Target, a hydrolase from Comamonadaceae (possibly a single domain of it): MRPLSGNGLLLLYLDFDGVLHHENVLWHPRIGAYLSAPEQYKIFQHIGLLETLLAPYPQVRIVLSTSWVRRYGCAKSAKQLGPRLRQRVLGATFHSRMDEDLFMELPRGQQVWEDVLRRKPRGWIALDDDGEGWPPESAGKFIQTHDKDGISHPEVLERLKAALEQLCSK

Starting design, a 77-residue minibinder: SLLEEFKQILEAVENNDASEEELRKQVQPALPKLDSDDPEVKRLKRKFRREFFPRDPSFEEMKKYLEEIIAAAEAAQ

Predicted complex (target, then binder):
């Protein structure tokens, strides 16, 4: 079996809801994905912040770990991130050849961990507000975000900056 | 409160005073809006959003999540 993309690379596993915006994203057939939160919260409001944080590290690639991939597929989900982040995306933890029911039986941390085992990156970190199922091997690599403020929460932002520096150091 | 509204709708369906469609119509879009700091309520809301972002729930799935969230919210008080 040939290796997947991301072998030997530095990967950021990226969730959307509770990371790039408030967690309460719903879907409606006439509206599509929308944010159900107080007026100060905007969908994708932290894309610019993530762009700024990643700018010193052009070697960091992105794997999507968001439920948006199950609705829209990887390409359309990546398109939401704008051109600068989109060009970093090399795949998702879910793809259409997987058994979707078996994938969804796994907690989020296991979904990410199984992708790490498949891709065999040189290093990785993950951004997610969901703390369920992260194995001991993810210690120091999983940055749990604030479910309302995502990566903009001060303590999360500090941890993400440190994690990116460590990921990219020799 | 949203929690009391949910309990009333569920009770009405169980007593045949409201339809299954009424439960789905009122609860599905509102359930994620239940604001709580309780970790178990937050976990159940996340599980609901993740499960039903890609597809619509059945009535039975909606009822199950509603009962679980009500129980968790009451246990947290």
């Amino acid at each position: 079996m040939r290796p997947l993309s991301g072998n030997g690379l530095l990967l950021l596993y990226l969730d959307f809801d509770g990371v790039l915006h408030h967690e309460n994203v719903l879907w409606h057939p006439r509206i599509g994905a929308y944010l159900s939160a107080p007026e100060q919260y905007k969908i994708f409001q932290h894309i610019g912040l993530l762009e700024t944080l990643l700018a010193p590290y052009p070697q960091v690639r992105i794997v999507l770990s968001t439920s948006w991939v199950r609705r829209y597929g990887c390409a359309k989900s990546a398109k939401q991130l704008g051109p600068r982040l989109r060009q970093r995306v090399l795949g998702a933890t879910f793809h259409s050849r997987m058994d979707e029911d078996l994938f969804m039986e796994l907690p989020r941390g296991q979904q990410v961990w199984e992708d790490v085992l498949r891709r065999k990156p040189r290093g990785w970190i993950a951004l997610d507000d969901d703390g369920e199922g992260w194995p001991p091997e993810s210690a120091g690599k999983f940055i749990q975000t604030h479910d309302k403020d995502g990566i903009s929460h001060p303590e999360v932002l500090e941890r993400l900056k440190a994690a990116l520096e460590q990921l990219c150091s020799k | 409160s949203l929690l009391e509204e949910f309990k009333q709708i569920l009770e009405a369906v169980e007593n045949n005073d409201a339809s299954e469609e009424e439960l789905r119509k009122q609860v599905q879009p509102a359930l994620p809006k239940l604001d709580s700091d309780d970790p178990e309520v937050k976990r159940l809301k996340r599980k609901f959003r993740r499960e039903f972002f890609p597809r619509d729930p059945s009535f039975e799935e909606m009822k199950k999540y509603l009962e679980e969230i009500i129980a968790a919210a009451e246990a947290a008080q």

The site on the target combines nonpolar side chains, including Leu26, Trp27, Trp68 and Met104, with acidic ones such as Glu23, Asp130 and Asp147. The binder meets it mainly through helix 3, where Lys42, Arg46, Arg49 and Arg50 form salt bridges and Phe53 and Pro54 rest against the surface. Binder helix 2 touches target Leu26, and binder Asp35, in the following loop, pairs with target Lys148.

All structures and outcomes here are computed predictions, not laboratory measurements. Each variant is compared with its parent, the best design up to that point, and mutations always refer to the binder.

## Lys45Phe + Glu51Lys

Is Lys45Phe + Glu51Lys an improvement or a regression in predicted binding? A regression. Position 45 has no steady target contact with either side chain, and position 51 only grazes target Met104 before and after. Binder Lys42 even gains a salt bridge to target Glu23, so the contacts do not explain the loss.

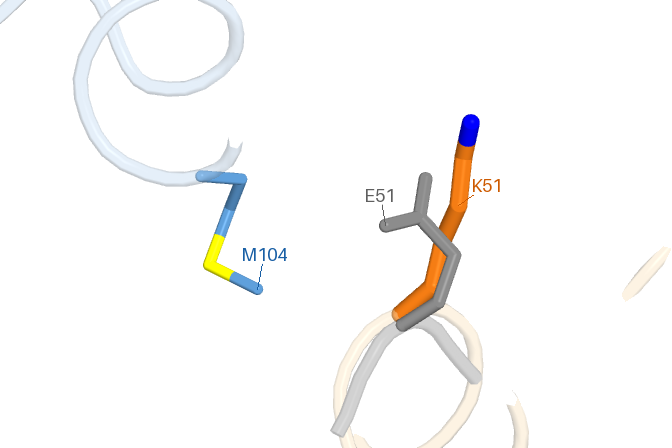
Glu51Lys beside target Met104, with the old side chain in gray, the new one in orange and the target in blue. These views use one predicted model apiece and draw its polar contacts as dashes; some don't hold up in repeat predictions, and the text doesn't count them.

## Lys45Gln

Is complex formation predicted to be favored or disfavored by Lys45Gln? Disfavored. Neither residue holds a steady contact, but the binder shifts. It gains some packing, including Gln28 against target Trp27, while its Lys42 loses the salt bridge to target Asp147 and its Arg49 stops packing against target Glu23. A positive charge at position 45 may help orient the helix along this acidic surface.

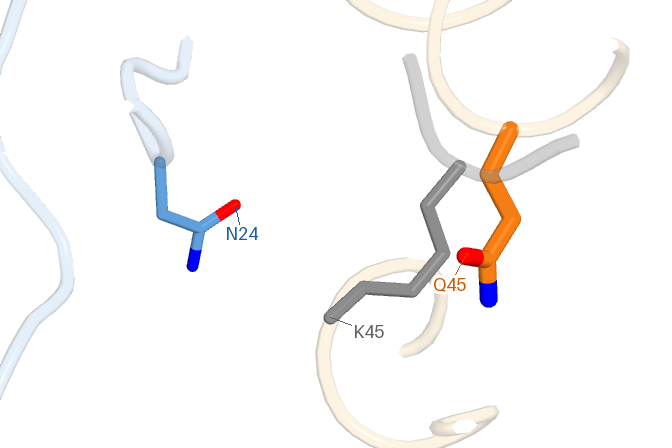
Lys45Gln, shown with target Asn24.

## Phe53Met

Does Phe53Met sacrifice predicted binding strength? Yes, it does. The phenylalanine nestles among target Leu26, Trp27, Ala33, Ser67, Trp68, Arg71 and Tyr72, whereas methionine keeps only the backbone hydrogen bond to Arg71. Both are hydrophobic, so the pocket probably needs the broad, rigid shape of a ring.

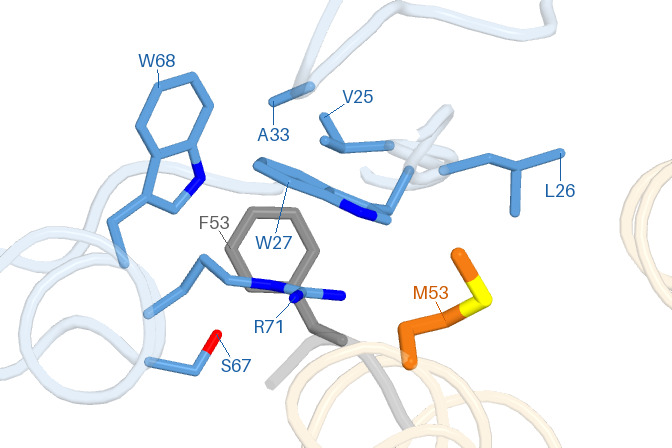
Phe53Met among target Leu26, Trp27, Trp68, Arg71 and their neighbors.

## Lys33Asn

Is the Lys33Asn variant expected to bind worse than the parent? No, it is about equivalent. Lysine brushes target Asn24 and Ser36, and asparagine brushes only Ser36, so little seems to be at stake. The parent keeps Lys33.

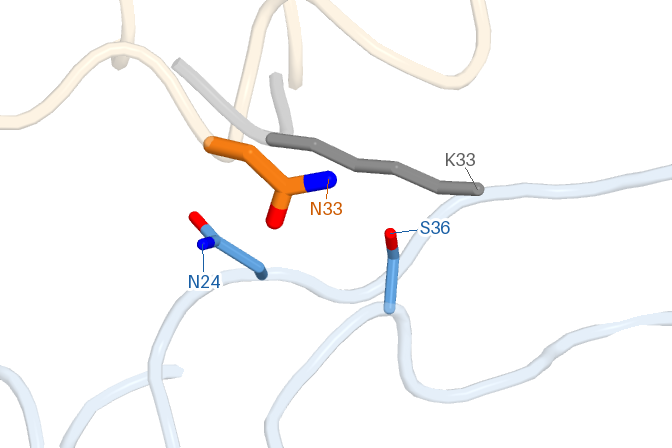
Lys33Asn with target Asn24 and Ser36.

## Asp35His + Arg50Met

Does Asp35His + Arg50Met make the modeled association less stable? Yes, far less stable. In the parent, Asp35 pairs with target Lys148, while Arg50 pairs with target Asp130 and lies against target Met104. The variant cannot be placed reliably on the target, so its contacts are unknown. Removing those charged partners is a plausible cause, though the mutations cannot be judged separately.

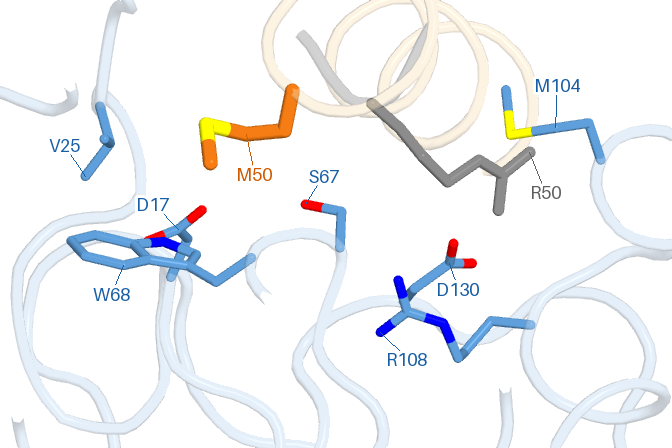
Arg50Met with target residues including Met104, Arg108 and Asp130.

## Pro54Leu

For predicted binding, is Pro54Leu a step forward or back? A large step forward. Proline touches target Arg70 and makes a backbone hydrogen bond to target Arg71. Leucine gives up that bond but spans target Ser67, Arg70 and Met104. Binder Arg55 also settles against Met104, although binder Phe53 loses contact with target Leu26.

The larger nonpolar side chain probably fills space that proline cannot reach. This variant becomes the parent.

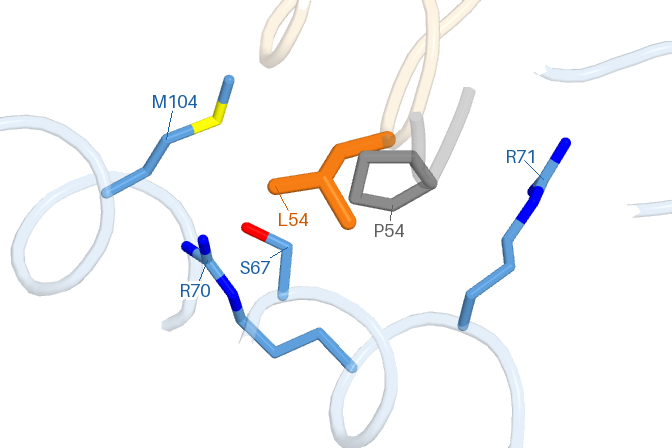
Pro54Leu with target Ser67, Arg70, Arg71 and Met104.

## Glu51Lys + Phe52Arg

Does Glu51Lys + Phe52Arg favor or disfavor the computed complex? It strongly disfavors it. Position 51 loses its faint contact with target Met104, and position 52 goes from grazing target Trp27 to grazing target Leu26. More changes on binder helix 2, where Gln28 lets go of target Leu26 and Trp27, and Pro32 of target Asn24. The pair may act indirectly, by disturbing how that helix sits.

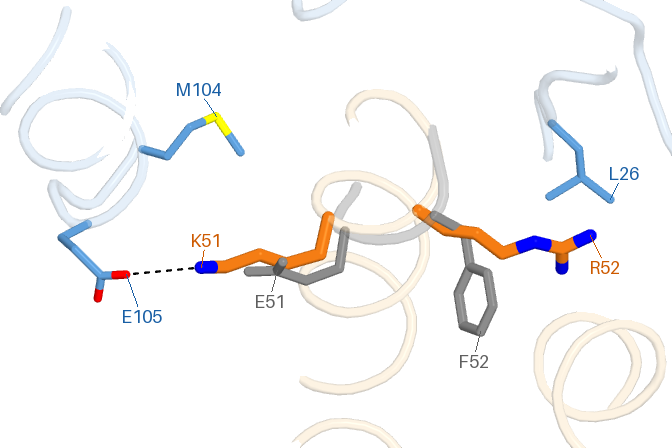
Glu51Lys + Phe52Arg with target Leu26, Met104 and Glu105.

## Gln28Val + Arg49Tyr

Does Gln28Val + Arg49Tyr cost predicted binding strength? Yes, a great deal. Gln28 lies against target Leu26 and hydrogen-bonds to the backbone of target Trp27, while valine hardly reaches Leu26. Tyrosine at 49 finds a hydrogen bond to target Asn24 but forfeits arginine's salt bridge and hydrogen bond with target Glu23. Either set of lost polar contacts could account for the drop.

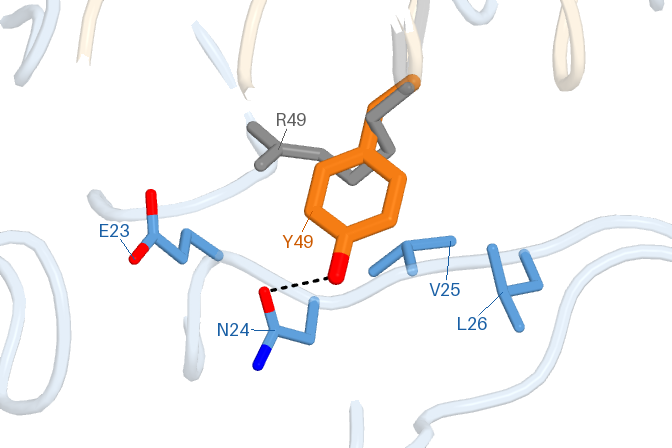
Arg49Tyr with target Glu23, Asn24, Val25 and Leu26.

## Gln28Met + Phe52Ser

Is Gln28Met + Phe52Ser predicted to bind worse than the parent? Yes, far worse. Methionine loses the hydrogen bond to target Trp27 and only skims target Leu26, and serine has no steady target contact. Despite some gains elsewhere, binder Leu54 comes away from target Ser67 and binder Arg55 from target Met104, suggesting that the effects spread beyond the mutated positions.

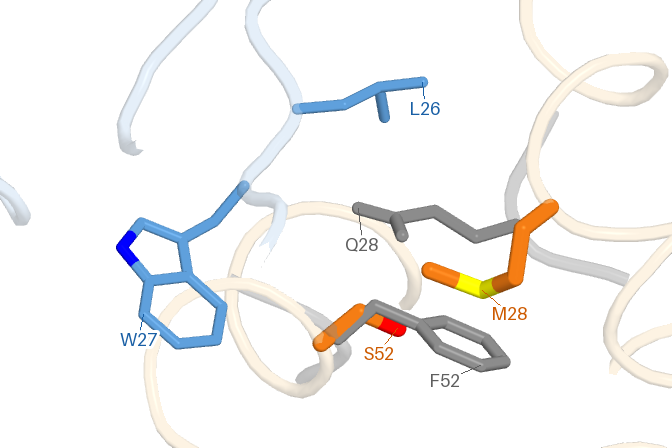
Gln28Met + Phe52Ser with target Leu26 and Trp27.

## Phe52Ile

Does Phe52Ile destabilize the predicted association? Yes, severely. Phenylalanine only grazes target Trp27, and isoleucine actually gains packing against target Leu26, but binder Pro32 loses its own contact with Leu26. The ring may support the arrangement of the binder's helices, which would also fit the variants carrying arginine or serine here. A residue can matter while hardly touching the target.

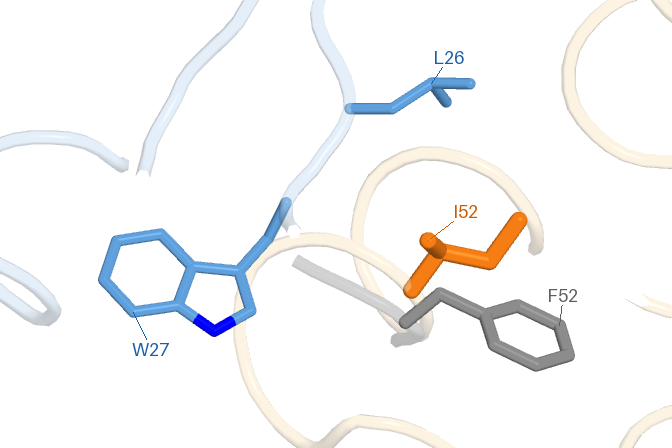
Phe52Ile with target Leu26 and Trp27.

## Leu54Met

Is Leu54Met an improvement or a regression in modeled binding? Neither; it performs on par. Methionine covers the same target residues as leucine, Ser67, Arg70 and Met104, so this spot seems to accept either sizable nonpolar side chain. Added contacts, from binder Phe53 to target Leu26 and binder Asp56 to target Arg71, bring no clear advantage. Leu54 stays.

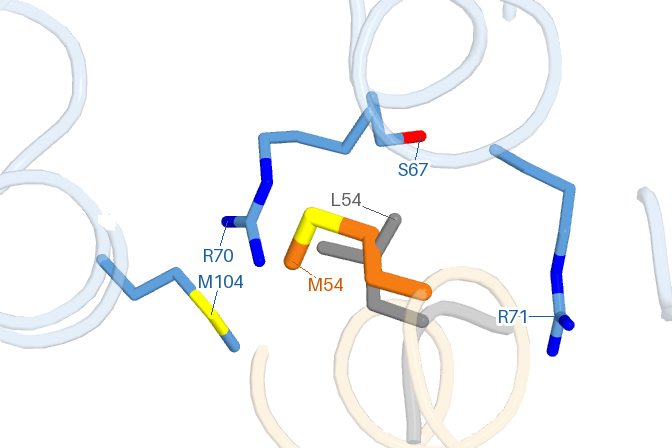
Leu54Met with target Ser67, Arg70, Arg71 and Met104.

## Arg50His + Phe53Tyr

Is complex formation expected to be favored or disfavored by Arg50His + Phe53Tyr? Strongly disfavored. Tyrosine keeps most of phenylalanine's contacts, while the shorter, mostly neutral histidine loses the salt bridge to target Asp130. That loss is a natural suspect, even though it ends a close approach of like charges with target Arg108. A cost from placing tyrosine's hydroxyl in the pocket cannot be excluded.

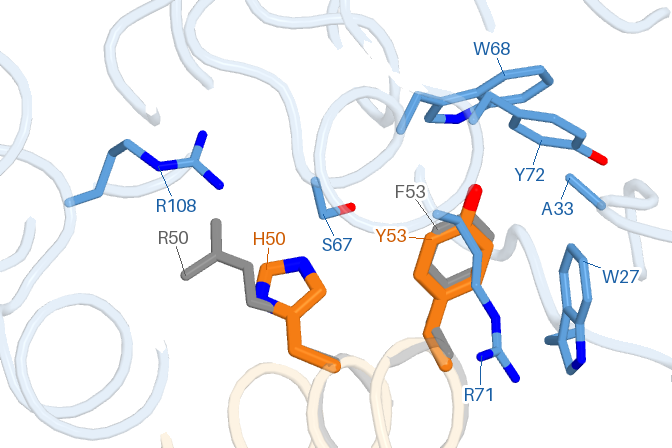
Arg50His + Phe53Tyr with target residues including Trp27, Trp68, Arg71 and Arg108.

## Gln28Trp

Does Gln28Trp give up computed binding strength? Yes, by a wide margin. Tryptophan makes no steady contact, abandoning glutamine's hold on target Leu26 and the Trp27 backbone. Binder Phe53, Leu54 and Arg55 each lose some packing too. Bulk appears to be no substitute for a well-placed amide beside this target strand.

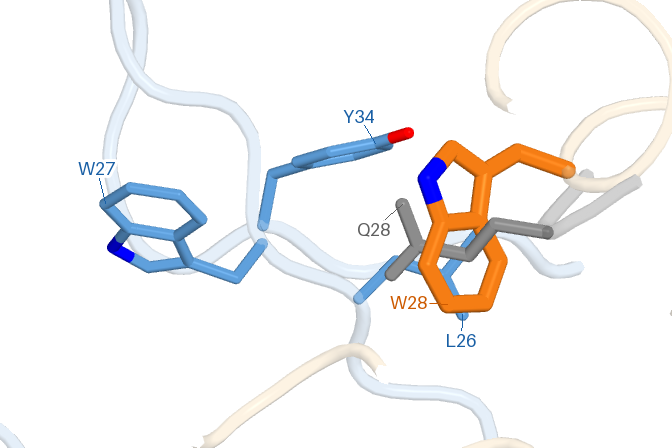
Gln28Trp with target Leu26, Trp27 and Tyr34.

## Gln28Met + Glu51Trp

Is the Gln28Met + Glu51Trp variant a worse binder in the predictions? Yes, much worse. Methionine still rests on target Leu26, and tryptophan now packs against target Met104, but the hydrogen bond to the target's Trp27 backbone is gone. Every replacement of Gln28 loses that bond and fares badly, which suggests it matters, though Glu51Trp may contribute here.

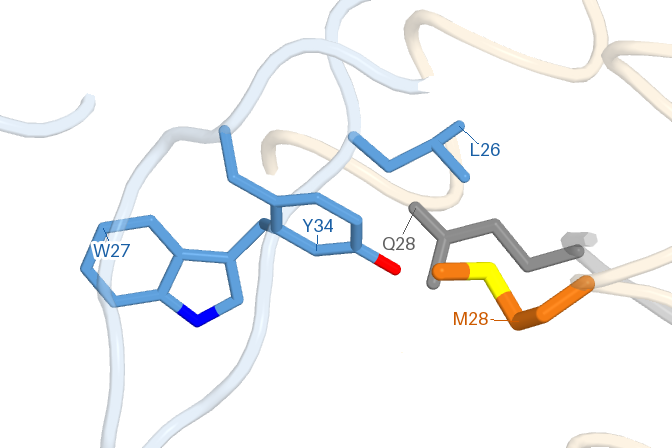
Gln28Met with target Leu26, Trp27 and Tyr34.

## Arg55Lys

Does Arg55Lys make the modeled complex less stable? No, stability is about the same. Arginine forms a salt bridge with target Asp101 and leans on target Met104, whereas lysine merely brushes target Arg71. These contacts from a binder loop apparently add little. The parent keeps Arg55.

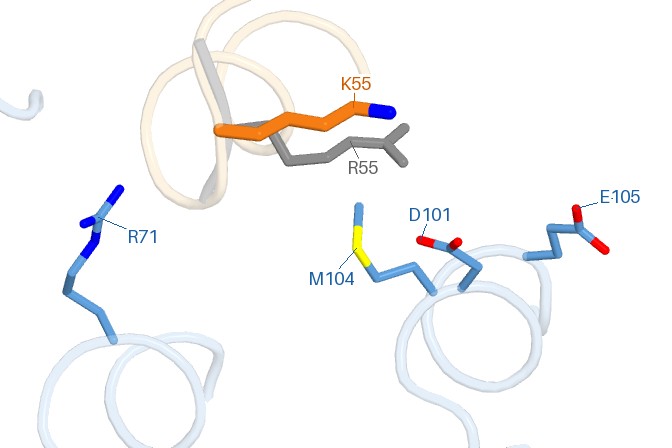
Arg55Lys with target Arg71, Asp101, Met104 and Glu105.

## Pro32Ala

In predicted binding, is Pro32Ala an improvement or a regression? An improvement. Alanine preserves the packing against target Asn24 and Leu26 and adds a backbone hydrogen bond to Asn24. Binder Lys45 now engages target Glu23 and Asn24, and binder Glu21 meets target Pro29. Removing proline's backbone constraint may let helix 2 settle more comfortably. This variant, which also carries Leu54, becomes the parent.

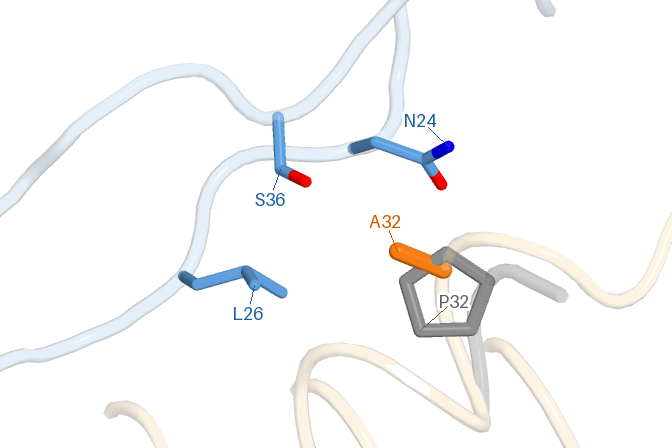
Pro32Ala with target Asn24, Leu26 and Ser36.

## Lys25Gln + Pro29Glu

Is predicted complex formation favored or disfavored by Lys25Gln + Pro29Glu? Favored. Lys25 sits near the like charge of target Arg30, while glutamine packs against target His28 and hydrogen-bonds to target Tyr34. Binder Pro29 scarcely reaches target Leu26, while glutamate rests on it and hydrogen-bonds to target Tyr34 and Ser36.

Less repulsion, new hydrogen bonds and a more regular helix could all help, and neither mutation can be credited alone. Both are kept.

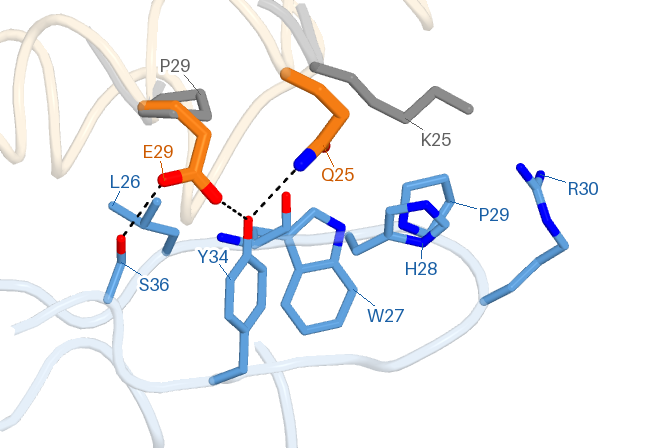
Lys25Gln + Pro29Glu with target residues including Leu26, His28, Arg30, Tyr34 and Ser36.

## What this target wants

The best design overall carries Lys25Gln + Pro29Glu + Pro32Ala + Pro54Leu. It is predicted to bind far better than the start, with a confidently modeled interface.

Its sequence: SLLEEFKQILEAVENNDASEEELRQQVQEALAKLDSDDPEVKRLKRKFRREFFLRDPSFEEMKKYLEEIIAAAEAAQ

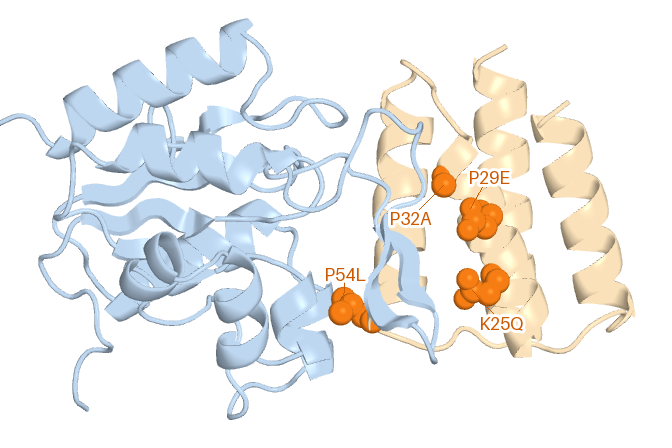
The final complex, with the target in pale blue, the binder in pale orange and side chains that differ from the start as orange spheres.

At the end of binder helix 3, the predictions favor a nonpolar anchor: phenylalanine at 53 for the pocket around target Trp27 and Trp68, and leucine or methionine at 54 to reach target Met104. They also favor keeping binder Phe52, perhaps as structural support.

Along the rest of that helix, they favor positive side chains facing the target's acids. Binder Lys45 and Arg49 pair with target Glu23, binder Arg46 and Arg50 with target Asp130, and binder Lys42 with target Asp147. Of these, only Lys45 is tested alone, and the case for Lys42 and Arg46 rests on contacts only.

On binder helix 2, they favor polar side chains that both pack and hydrogen-bond: Gln28 for the target's Trp27 backbone, and Gln25 together with Glu29 around target Tyr34. Alanine suits position 32 better than proline.

The predictions argue against prolines at binder positions 32 and 54, nonpolar replacements for Gln28, removing the rings at 52 or 53, and stripping positive charge from the contact face of helix 3.